Interviewer: The target is a YjcQ family protein from Acidaminococcus massiliensis: MDNIRIIYRILSVLNSSMDTETFDERSLSPETLGITRARLLSLMRMLIQGGLVEGISVDVDTDGHFLVSKGRPRITLKGLDRLYPHDDYEKPKPNPLYTHGI

The starting design is a 93-residue minibinder: PSEKLVKKAAKAILKELEKYAKDANELVLELEDGKEYINISDKLEDHAKNLAKRILKGTKIKHVYLINEKTGKKVEAKAKKFIKKVKKVKKAA

Structure prediction before any mutation:
Amino acid sequence: MDNIRIIYRILSVLNSSMDTETFDERSLSPETLGITRARLLSLMRMLIQGGLVEGISVDVDTDGHFLVSKGRPRITLKGLDRLYPHDDYEKPKPNPLYTHGI
Amino acid sequence: PSEKLVKKAAKAILKELEKYAKDANELVLELEDGKEYINISDKLEDHAKNLAKRILKGTKIKHVYLINEKTGKKVEAKAKKFIKKVKKVKKAA
């Protein structure tokens, strides 16, 4: 499973978790996603740095150890936009009436 | 803490970690402010040294877990065991 597909699964899980009072950490475990802890935490760090995920921090110390804060990861509006793309406000999209059969 | 003390404490920690390392490849330290995830597939002596340094510096460790990432099997190694071993070495120094 490539990194883009794993990112989509992470965002989908976090989006769905908005419906529950608690976050089930097993839904984002290495076992559930079929990846290593290092890859999961690297992707989480990228998502947090990119503003797609908030609520926790993921850092790497000088020894290469991953440091994860307490808290609950949450999807941001930017993350939702990635999960459900909309019209590009920064440049026009083709109007569907002008593009054949799209 | 001196390098000599760290080395002695690290040897005590290493012996305890070796009990788990054949079945686990990840060490998780549950701390006051979060969790630290450490891959221990290699360099177990370095990881024992780092844990000994943490304990000697007085870092509060709530829980220590050993995990097999392939199976998800998780075993708690009682944090007090590591703390006790390091304190014993410190008293003898």
């Amino acid at each position: 499973m490539d990194n883009i597909r794993i990112i989509y699964r992470i965002l989908s899980v976090l989006n769905s978790s908005m419906d529950t009072e608690t976050f089930d950490e097993r839904s984002l475990s290495p076992e559930t996603l079929g990846i290593t802890r290092a890859r999961l935490l690297s992707l989480m760090r990228m998502l947090i740095q990119g503003g797609l995920v908030e609520g926790i921090s993921v850092d790497v110390d000088t020894d290469g150890h991953f440091l994860v804060s307490k808290g609950r990861p949450r999807i941001t509006l930017k993350g939702l936009d990635r999960l459900y793309p909309h019209d590009d406000y920064e440049k026009p999209k083709p109007n569907p009436l002008y593009t054949h059969g799209i | 803490p001196s390098e000599k003390l760290v080395k002695k404490a690290a040897k005590a920690i290493l012996k305890e970690l070796e009990k788990y390392a054949k079945d686990a490849n990840e060490l998780v330290l549950e701390l006051e402010d979060g969790k630290e995830y450490i891959n221990i597939s290699d360099k177990l002596e370095d990881h024992a040294k780092n844990l000994a340094k943490r304990i000697l510096k007085g870092t509060k460790i709530k829980h220590v877990y050993l995990i097999n990432e392939k199976t998800g099997k998780k075993v708690e190694a009682k944090a007090k065991k590591f703390i006790k071993k390091v304190k014993k070495v410190k008293k003898a120094a």

Where do the two meet?

Designer: The site combines a target helix carrying Arg37, Ala38 and Leu41 with a target strand running from His65 to Val68. The binder's second strand pairs with that strand through backbone hydrogen bonds, while binder Glu26 forms a salt bridge with target Arg37. All the structures and outcomes here are computed predictions of the interface, not measurements.

Interviewer: The first trial is Glu32→Asp/Lys35→Glu, in a binder loop and the second strand. What happens?

Designer: It ranks worse than the parent sequence, meaning the best design so far. Binder Glu32 originally hydrogen-bonds to target Lys70 through the backbone, and binder Lys35 pairs with target Val68 and forms a salt bridge with target Glu25. The variant has no reliable pose, so charge repulsion from Glu25 is only a possible explanation.

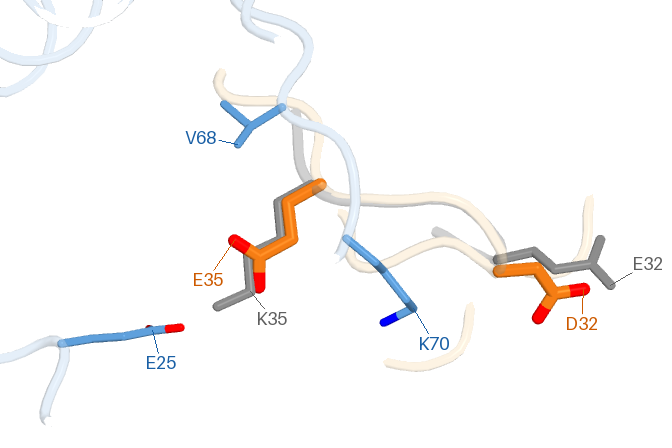
Glu32→Asp/Lys35→Glu near target Glu25, Val68 and Lys70, with old side chains gray, new ones orange and target residues blue. Throughout, dashed lines are the polar contacts of just the one model drawn; the text follows the consensus of the predictions, so the two can differ.

Interviewer: What about Tyr37→Ile/Ile38→Ser, both in the second strand?

Designer: Predicted affinity falls sharply. In the parent sequence, binder Tyr37 lies against target Arg37, Leu41 and Val68, and binder Ile38 against target His65. The smaller replacements probably bury less surface, but the variant cannot be placed with confidence, and neither substitution can be blamed alone.

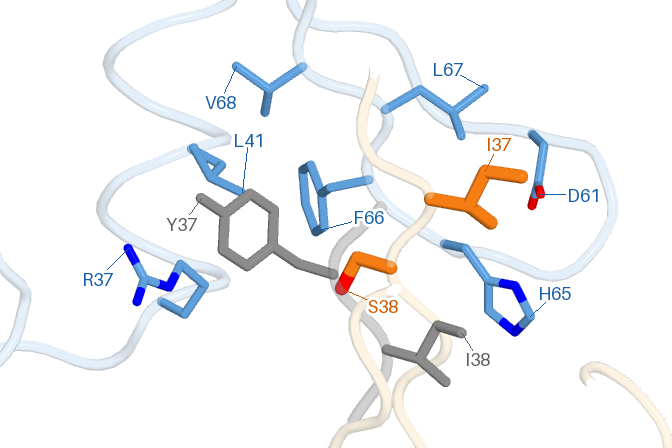
Tyr37→Ile/Ile38→Ser laid onto the parent sequence's pose, near target Arg37, Leu41, His65 and Val68.

Interviewer: And Ile83→Lys, in the binder's third helix?

Designer: It ranks about the same. Neither side chain makes lasting contact with the target, which may be why adding a charge matters so little. The starting design remains the parent sequence.

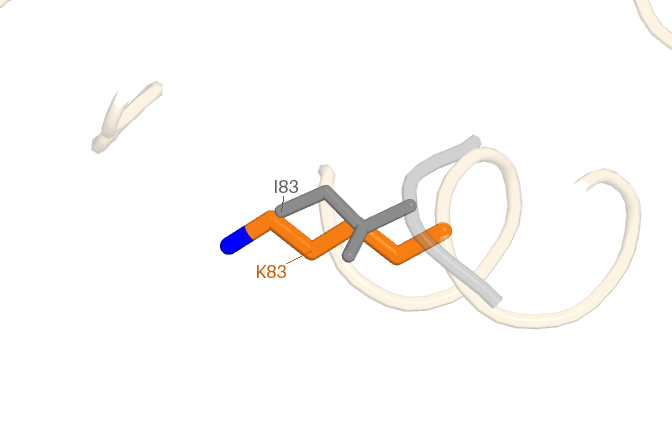
Ile83→Lys, with no target residue close enough to draw.

Interviewer: How does Glu26→Phe/Leu31→Glu fare, in the first strand?

Designer: It underperforms badly in silico. Phenylalanine cannot replace binder Glu26's salt bridge to target Arg37, and glutamate puts a charge where binder Leu31 only grazes target Lys70. No dependable pose emerges, and either substitution could be responsible.

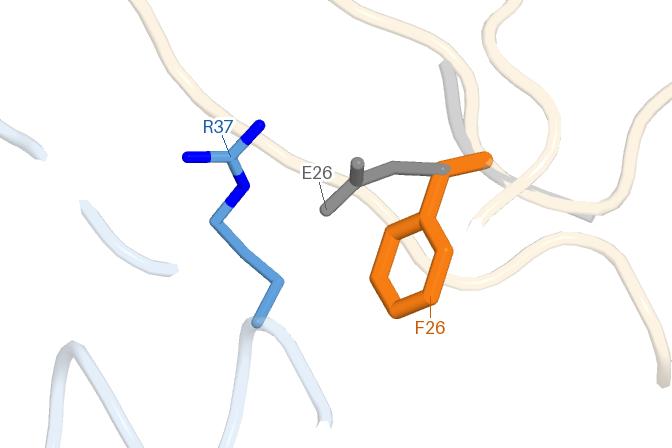
Glu26→Phe laid onto the parent sequence's pose, beside target Arg37.

Interviewer: What does Lys35→Ser do in the second strand?

Designer: It is predicted to strengthen binding greatly, and the variant becomes the parent sequence. Binder position 35 gives up its salt bridge to target Glu25 and its backbone pairing with Val68, and the serine rests against target Ser69.

The pose shifts too. Binder Glu36 now pairs with target Val68 and escapes the like charge of target Asp61. Binder Ile38 pairs with target Phe66 and contacts Leu41, while binder Glu32 and Asp33 lose their hydrogen bonds to target Lys70. The strand pairing has slid by one residue, and that new alignment probably matters more than serine's own contact.

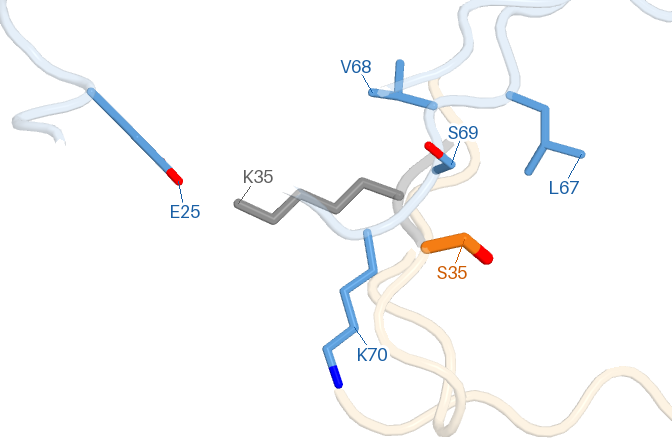
Lys35→Ser with target Glu25, Leu67, Val68, Ser69 and Lys70.

Interviewer: What about Ile40→Phe, farther along that strand?

Designer: Predicted affinity rises, and the substitution is carried forward. Isoleucine contacts target Arg37 and Ala38; phenylalanine keeps both and also reaches Leu41 and Phe66. Its ring appears to fill a hydrophobic space between the target's helix and strand. That seems to outweigh the loss of binder Glu26's packing against target Arg37 and binder Asn39's hydrogen bond to target His65.

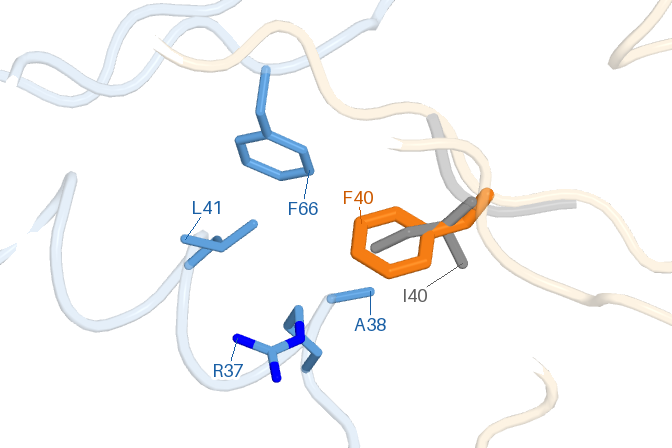
Ile40→Phe with target Arg37, Ala38, Leu41 and Phe66.

Interviewer: And Tyr37→Phe/Asn39→Ser, on the same strand?

Designer: The pair outperforms the parent sequence in silico, so both substitutions stay. In the shifted pose, binder Tyr37 hydrogen-bonds to target Asp61 and His65; phenylalanine drops those bonds but still lies against His65. Binder Ser39 keeps asparagine's packing against that histidine and adds a hydrogen bond. The short serine may be a better placed polar partner, though this trial cannot divide the credit.

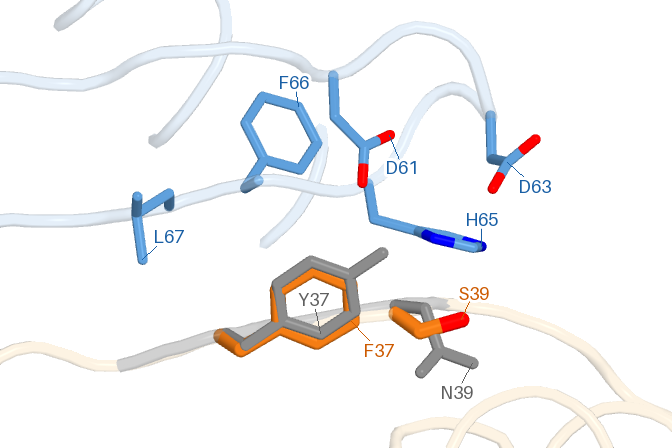
Tyr37→Phe/Asn39→Ser near target Asp61, Asp63 and His65.

Interviewer: How does Phe40→Met compare?

Designer: It is predicted to bind worse. Methionine still meets target Arg37, Ala38 and Phe66 but misses Leu41, and a salt bridge between binder Glu36 and target Arg37 disappears. A slim, flexible chain seems to fill this space less well than a ring.

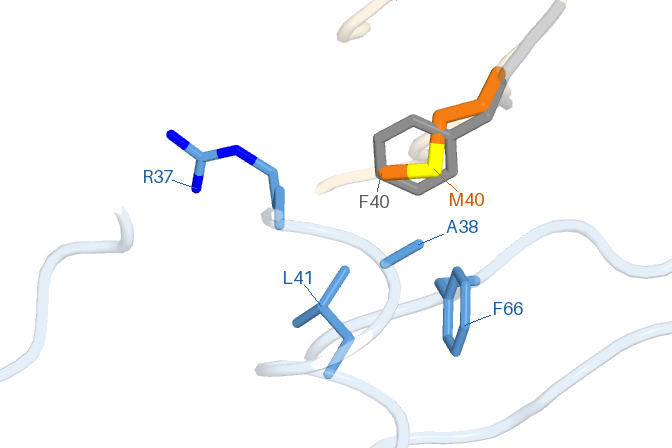
Phe40→Met with target Arg37, Ala38, Leu41 and Phe66.

Interviewer: What happens with Gly34→Arg, early in the second strand?

Designer: It ranks far worse. Binder Gly34 only brushes target Lys70, and with arginine the binder's placement becomes uncertain. The contacts do not explain the loss, but glycine may allow a backbone shape or close approach that a large side chain prevents.

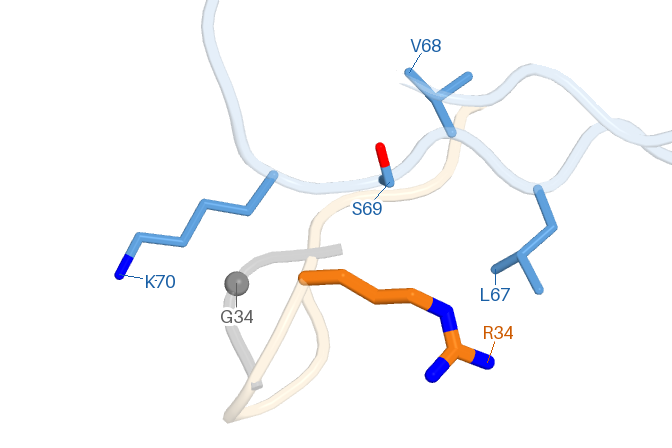
Gly34→Arg laid onto the parent sequence's pose, near target Leu67, Val68, Ser69 and Lys70.

Interviewer: And Ile38→Tyr/Phe40→Val?

Designer: Together they are predicted to weaken binding greatly. Binder Tyr38 retains the backbone pairing with target Phe66 and the contact with Leu41, and adds target Arg37 and Val68. Binder Val40, however, loses Leu41 and Phe66. Binder Ser39 also leaves target His65, and Glu36 loses its salt bridge. Extra bulk at position 38 apparently cannot make up for less at 40, and may itself disturb the strand.

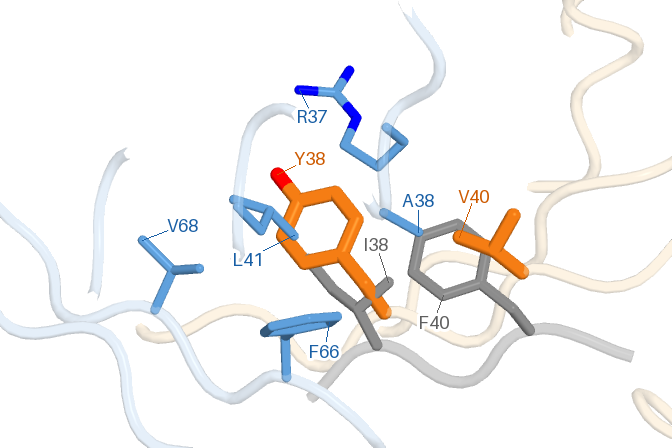
Ile38→Tyr/Phe40→Val with target Arg37, Ala38, Leu41, Phe66 and Val68.

Interviewer: What does Phe40→Tyr do?

Designer: Predicted affinity falls steeply. Tyrosine hydrogen-bonds to the backbone of target Ala38 and still touches Ala38 and Phe66, but loses Arg37 and Leu41. Accommodating the polar hydroxyl probably displaces the ring, at a cost the new bond does not repay.

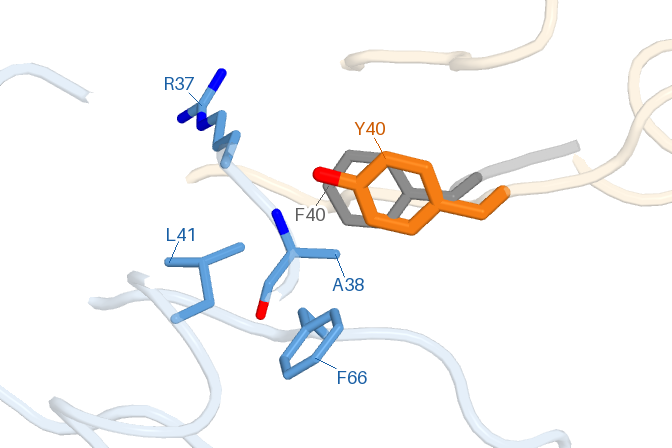
Phe40→Tyr with target Arg37, Ala38, Leu41 and Phe66.

Interviewer: How about Leu66→Phe, in the binder's third strand?

Designer: Predicted affinity is essentially unchanged. Neither residue engages the target consistently, so the larger side chain seems to add nothing to the interface. The parent sequence keeps leucine.

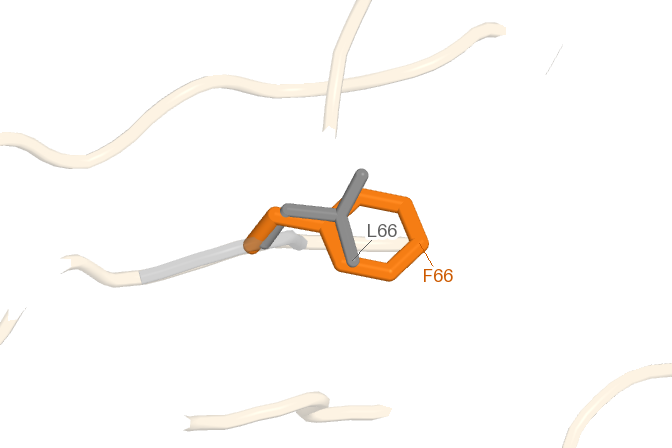
Leu66→Phe, with no target residue near enough to show.

Interviewer: And its neighbor, Ile67→Leu?

Designer: It ranks roughly level with the parent sequence and is not kept. Isoleucine has no persistent target contact, and leucine just skims target Arg37. Binder Glu36 loses its salt bridge here too, which suggests that this bridge alone contributes little.

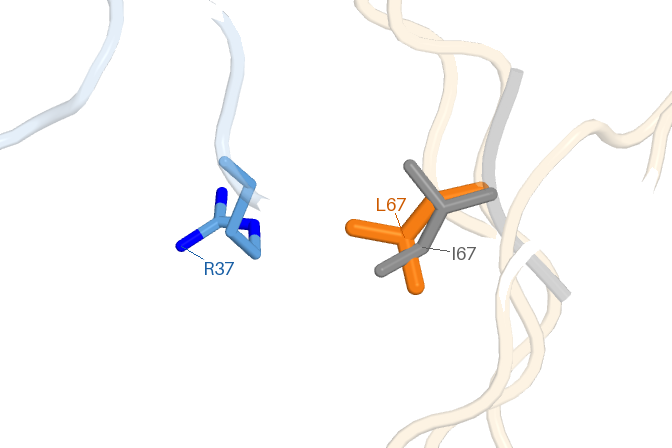
Ile67→Leu beside target Arg37.

Interviewer: Back on the second strand, what comes of Phe37→Asn/Ser39→Asn?

Designer: The pair underperforms in silico. Binder Asn39 preserves the hydrogen bond and packing with target His65. Binder Asn37, though, trades the ring's packing against that histidine for glancing contacts with target Asp61, His65, Phe66 and Leu67, and binder Ser35 parts from target Ser69. Losing the ring is a plausible cause, although the trial does not isolate it.

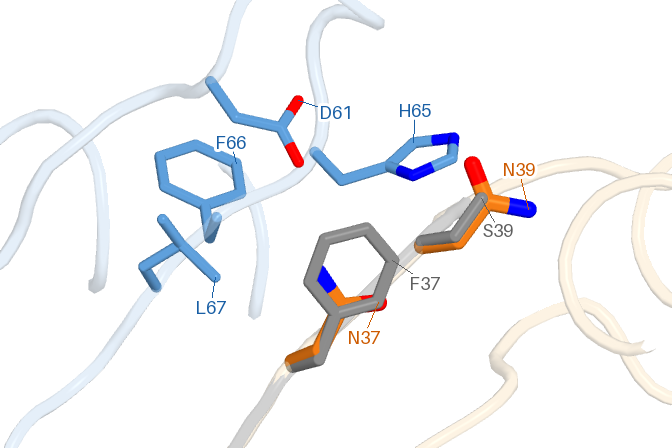
Phe37→Asn/Ser39→Asn with target Asp61, His65, Phe66 and Leu67.

Interviewer: What about Leu31→Ile, in the first strand?

Designer: It is predicted to bind much worse. Binder Leu31 has no stable target contact in the parent sequence, yet the variant yields no trustworthy pose, so contacts offer no explanation. Leucine may help the binder's own fold hold the neighboring strand in position.

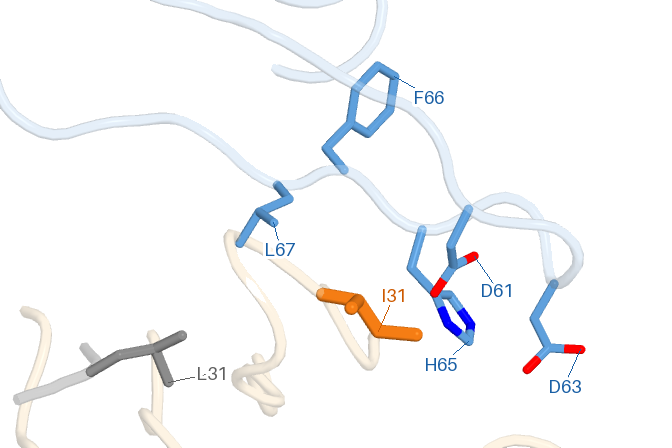
Leu31→Ile laid onto the parent sequence's pose, with target Asp61, Asp63, His65, Phe66 and Leu67.

Interviewer: How does Gly34→Tyr fare?

Designer: This variant ranks far worse. Glycine's light touch on target Lys70 gives way to a complex that cannot be modelled confidently. Since arginine behaves similarly, the likelier problem is the added bulk or lost flexibility, whatever the charge.

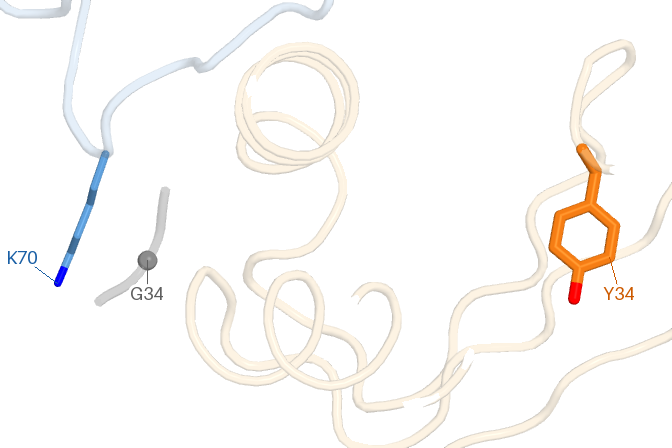
Gly34→Tyr laid onto the parent sequence's pose, beside target Lys70.

Interviewer: And Phe40→Leu?

Designer: The substitution is predicted to weaken binding. Like methionine, leucine keeps target Arg37, Ala38 and Phe66 but falls short of Leu41. Binder Ser39 also loses its hydrogen bond to target His65. Of the residues tried at position 40, only phenylalanine reaches Leu41, which suggests that shape matters as well as hydrophobicity.

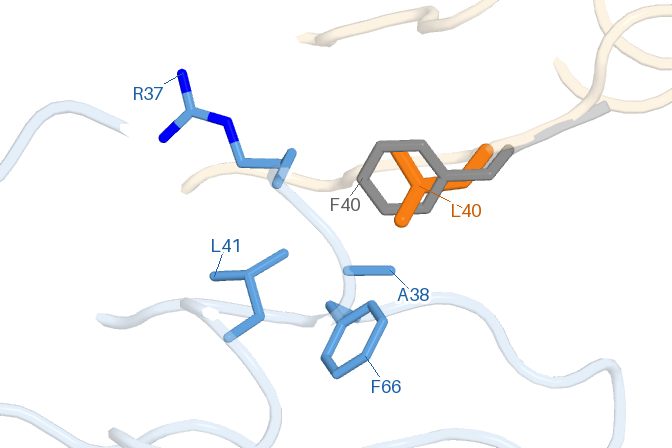
Phe40→Leu with target Arg37, Ala38, Leu41 and Phe66.

Interviewer: What does Glu26→Arg do in the first strand?

Designer: Predicted affinity falls a long way. The new arginine lies against target Arg37, replacing a salt bridge with neighboring positive charges. Binder Ser35 loses target Ser69, and binder Glu36 loses its bridge to Arg37. Repulsion is the likely cause, and it may unsettle the wider interface.

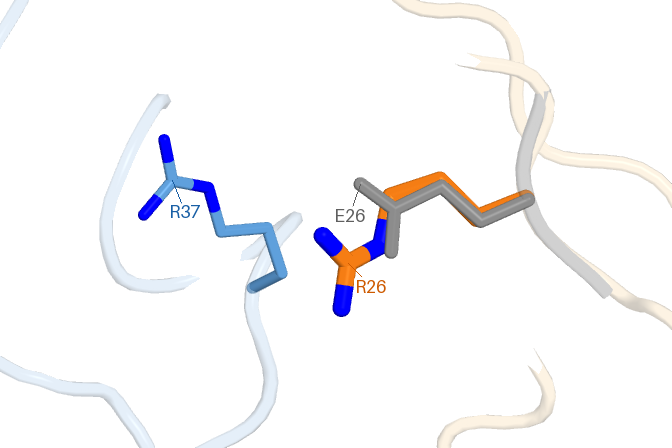
Glu26→Arg beside target Arg37.

Interviewer: And Val28→Ile/Glu69→His, in the first strand and a loop?

Designer: That combination ranks worse. Binder Glu69 nestles against target Thr36 and Arg37 and hydrogen-bonds to the Arg37 backbone, while binder Val28 only grazes that arginine. Neither replacement holds a steady target contact, and the Glu36 salt bridge goes as well. Glutamate has more to lose, but the two effects cannot be separated.

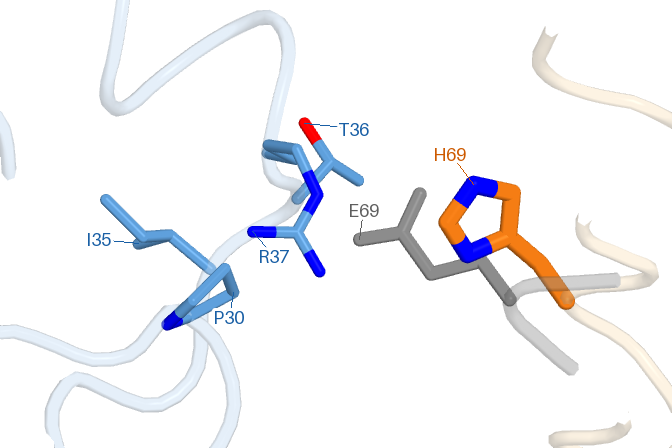
Glu69→His with target Pro30, Ile35, Thr36 and Arg37.

Interviewer: Which design is best overall?

Designer: The one carrying Lys35→Ser/Tyr37→Phe/Asn39→Ser/Ile40→Phe. It ranks far better than the start and has a confidently predicted interface. Its sequence is: PSEKLVKKAAKAILKELEKYAKDANELVLELEDGSEFISFSDKLEDHAKNLAKRILKGTKIKHVYLINEKTGKKVEAKAKKFIKKVKKVKKAA

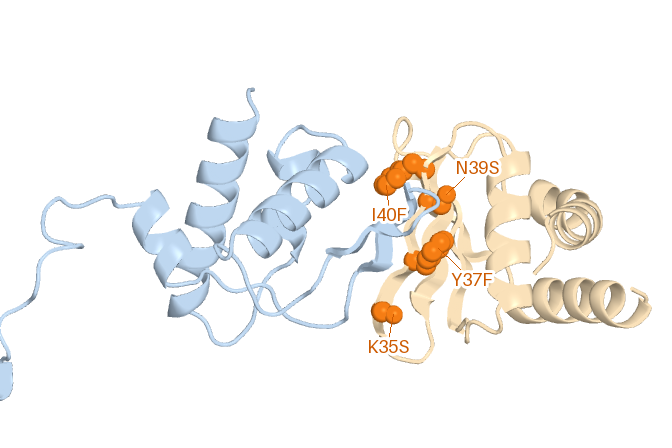
The whole final complex, with the target pale blue, the binder pale orange and side chains that differ from the start as orange spheres.

Interviewer: So what does this target want from a binder?

Designer: The predictions favor a strand whose backbone pairs with target Val68 and Phe66 through binder positions 36 and 38, an alignment that appears with a small serine at 35. On one face, they favor phenylalanine at 40, spanning target Arg37, Ala38, Leu41 and Phe66, alongside isoleucine at 38. On the other, binder Phe37 and Ser39 together offer target His65 a ring and a hydrogen bond.

Around that strand, the favored design keeps acidic Glu26 by the side chain of target Arg37, and Glu69 by its backbone. Binder Asn50 also hydrogen-bonds to target His65, and binder Lys53 forms a salt bridge with target Asp63, though no trial tests either.

In the binder, the predictions argue against a positive charge at 26, an aliphatic residue or tyrosine at 40, and a bulky replacement for Gly34. They also favor keeping Leu31, where even isoleucine is poorly tolerated despite leucine's lack of steady contact with the target.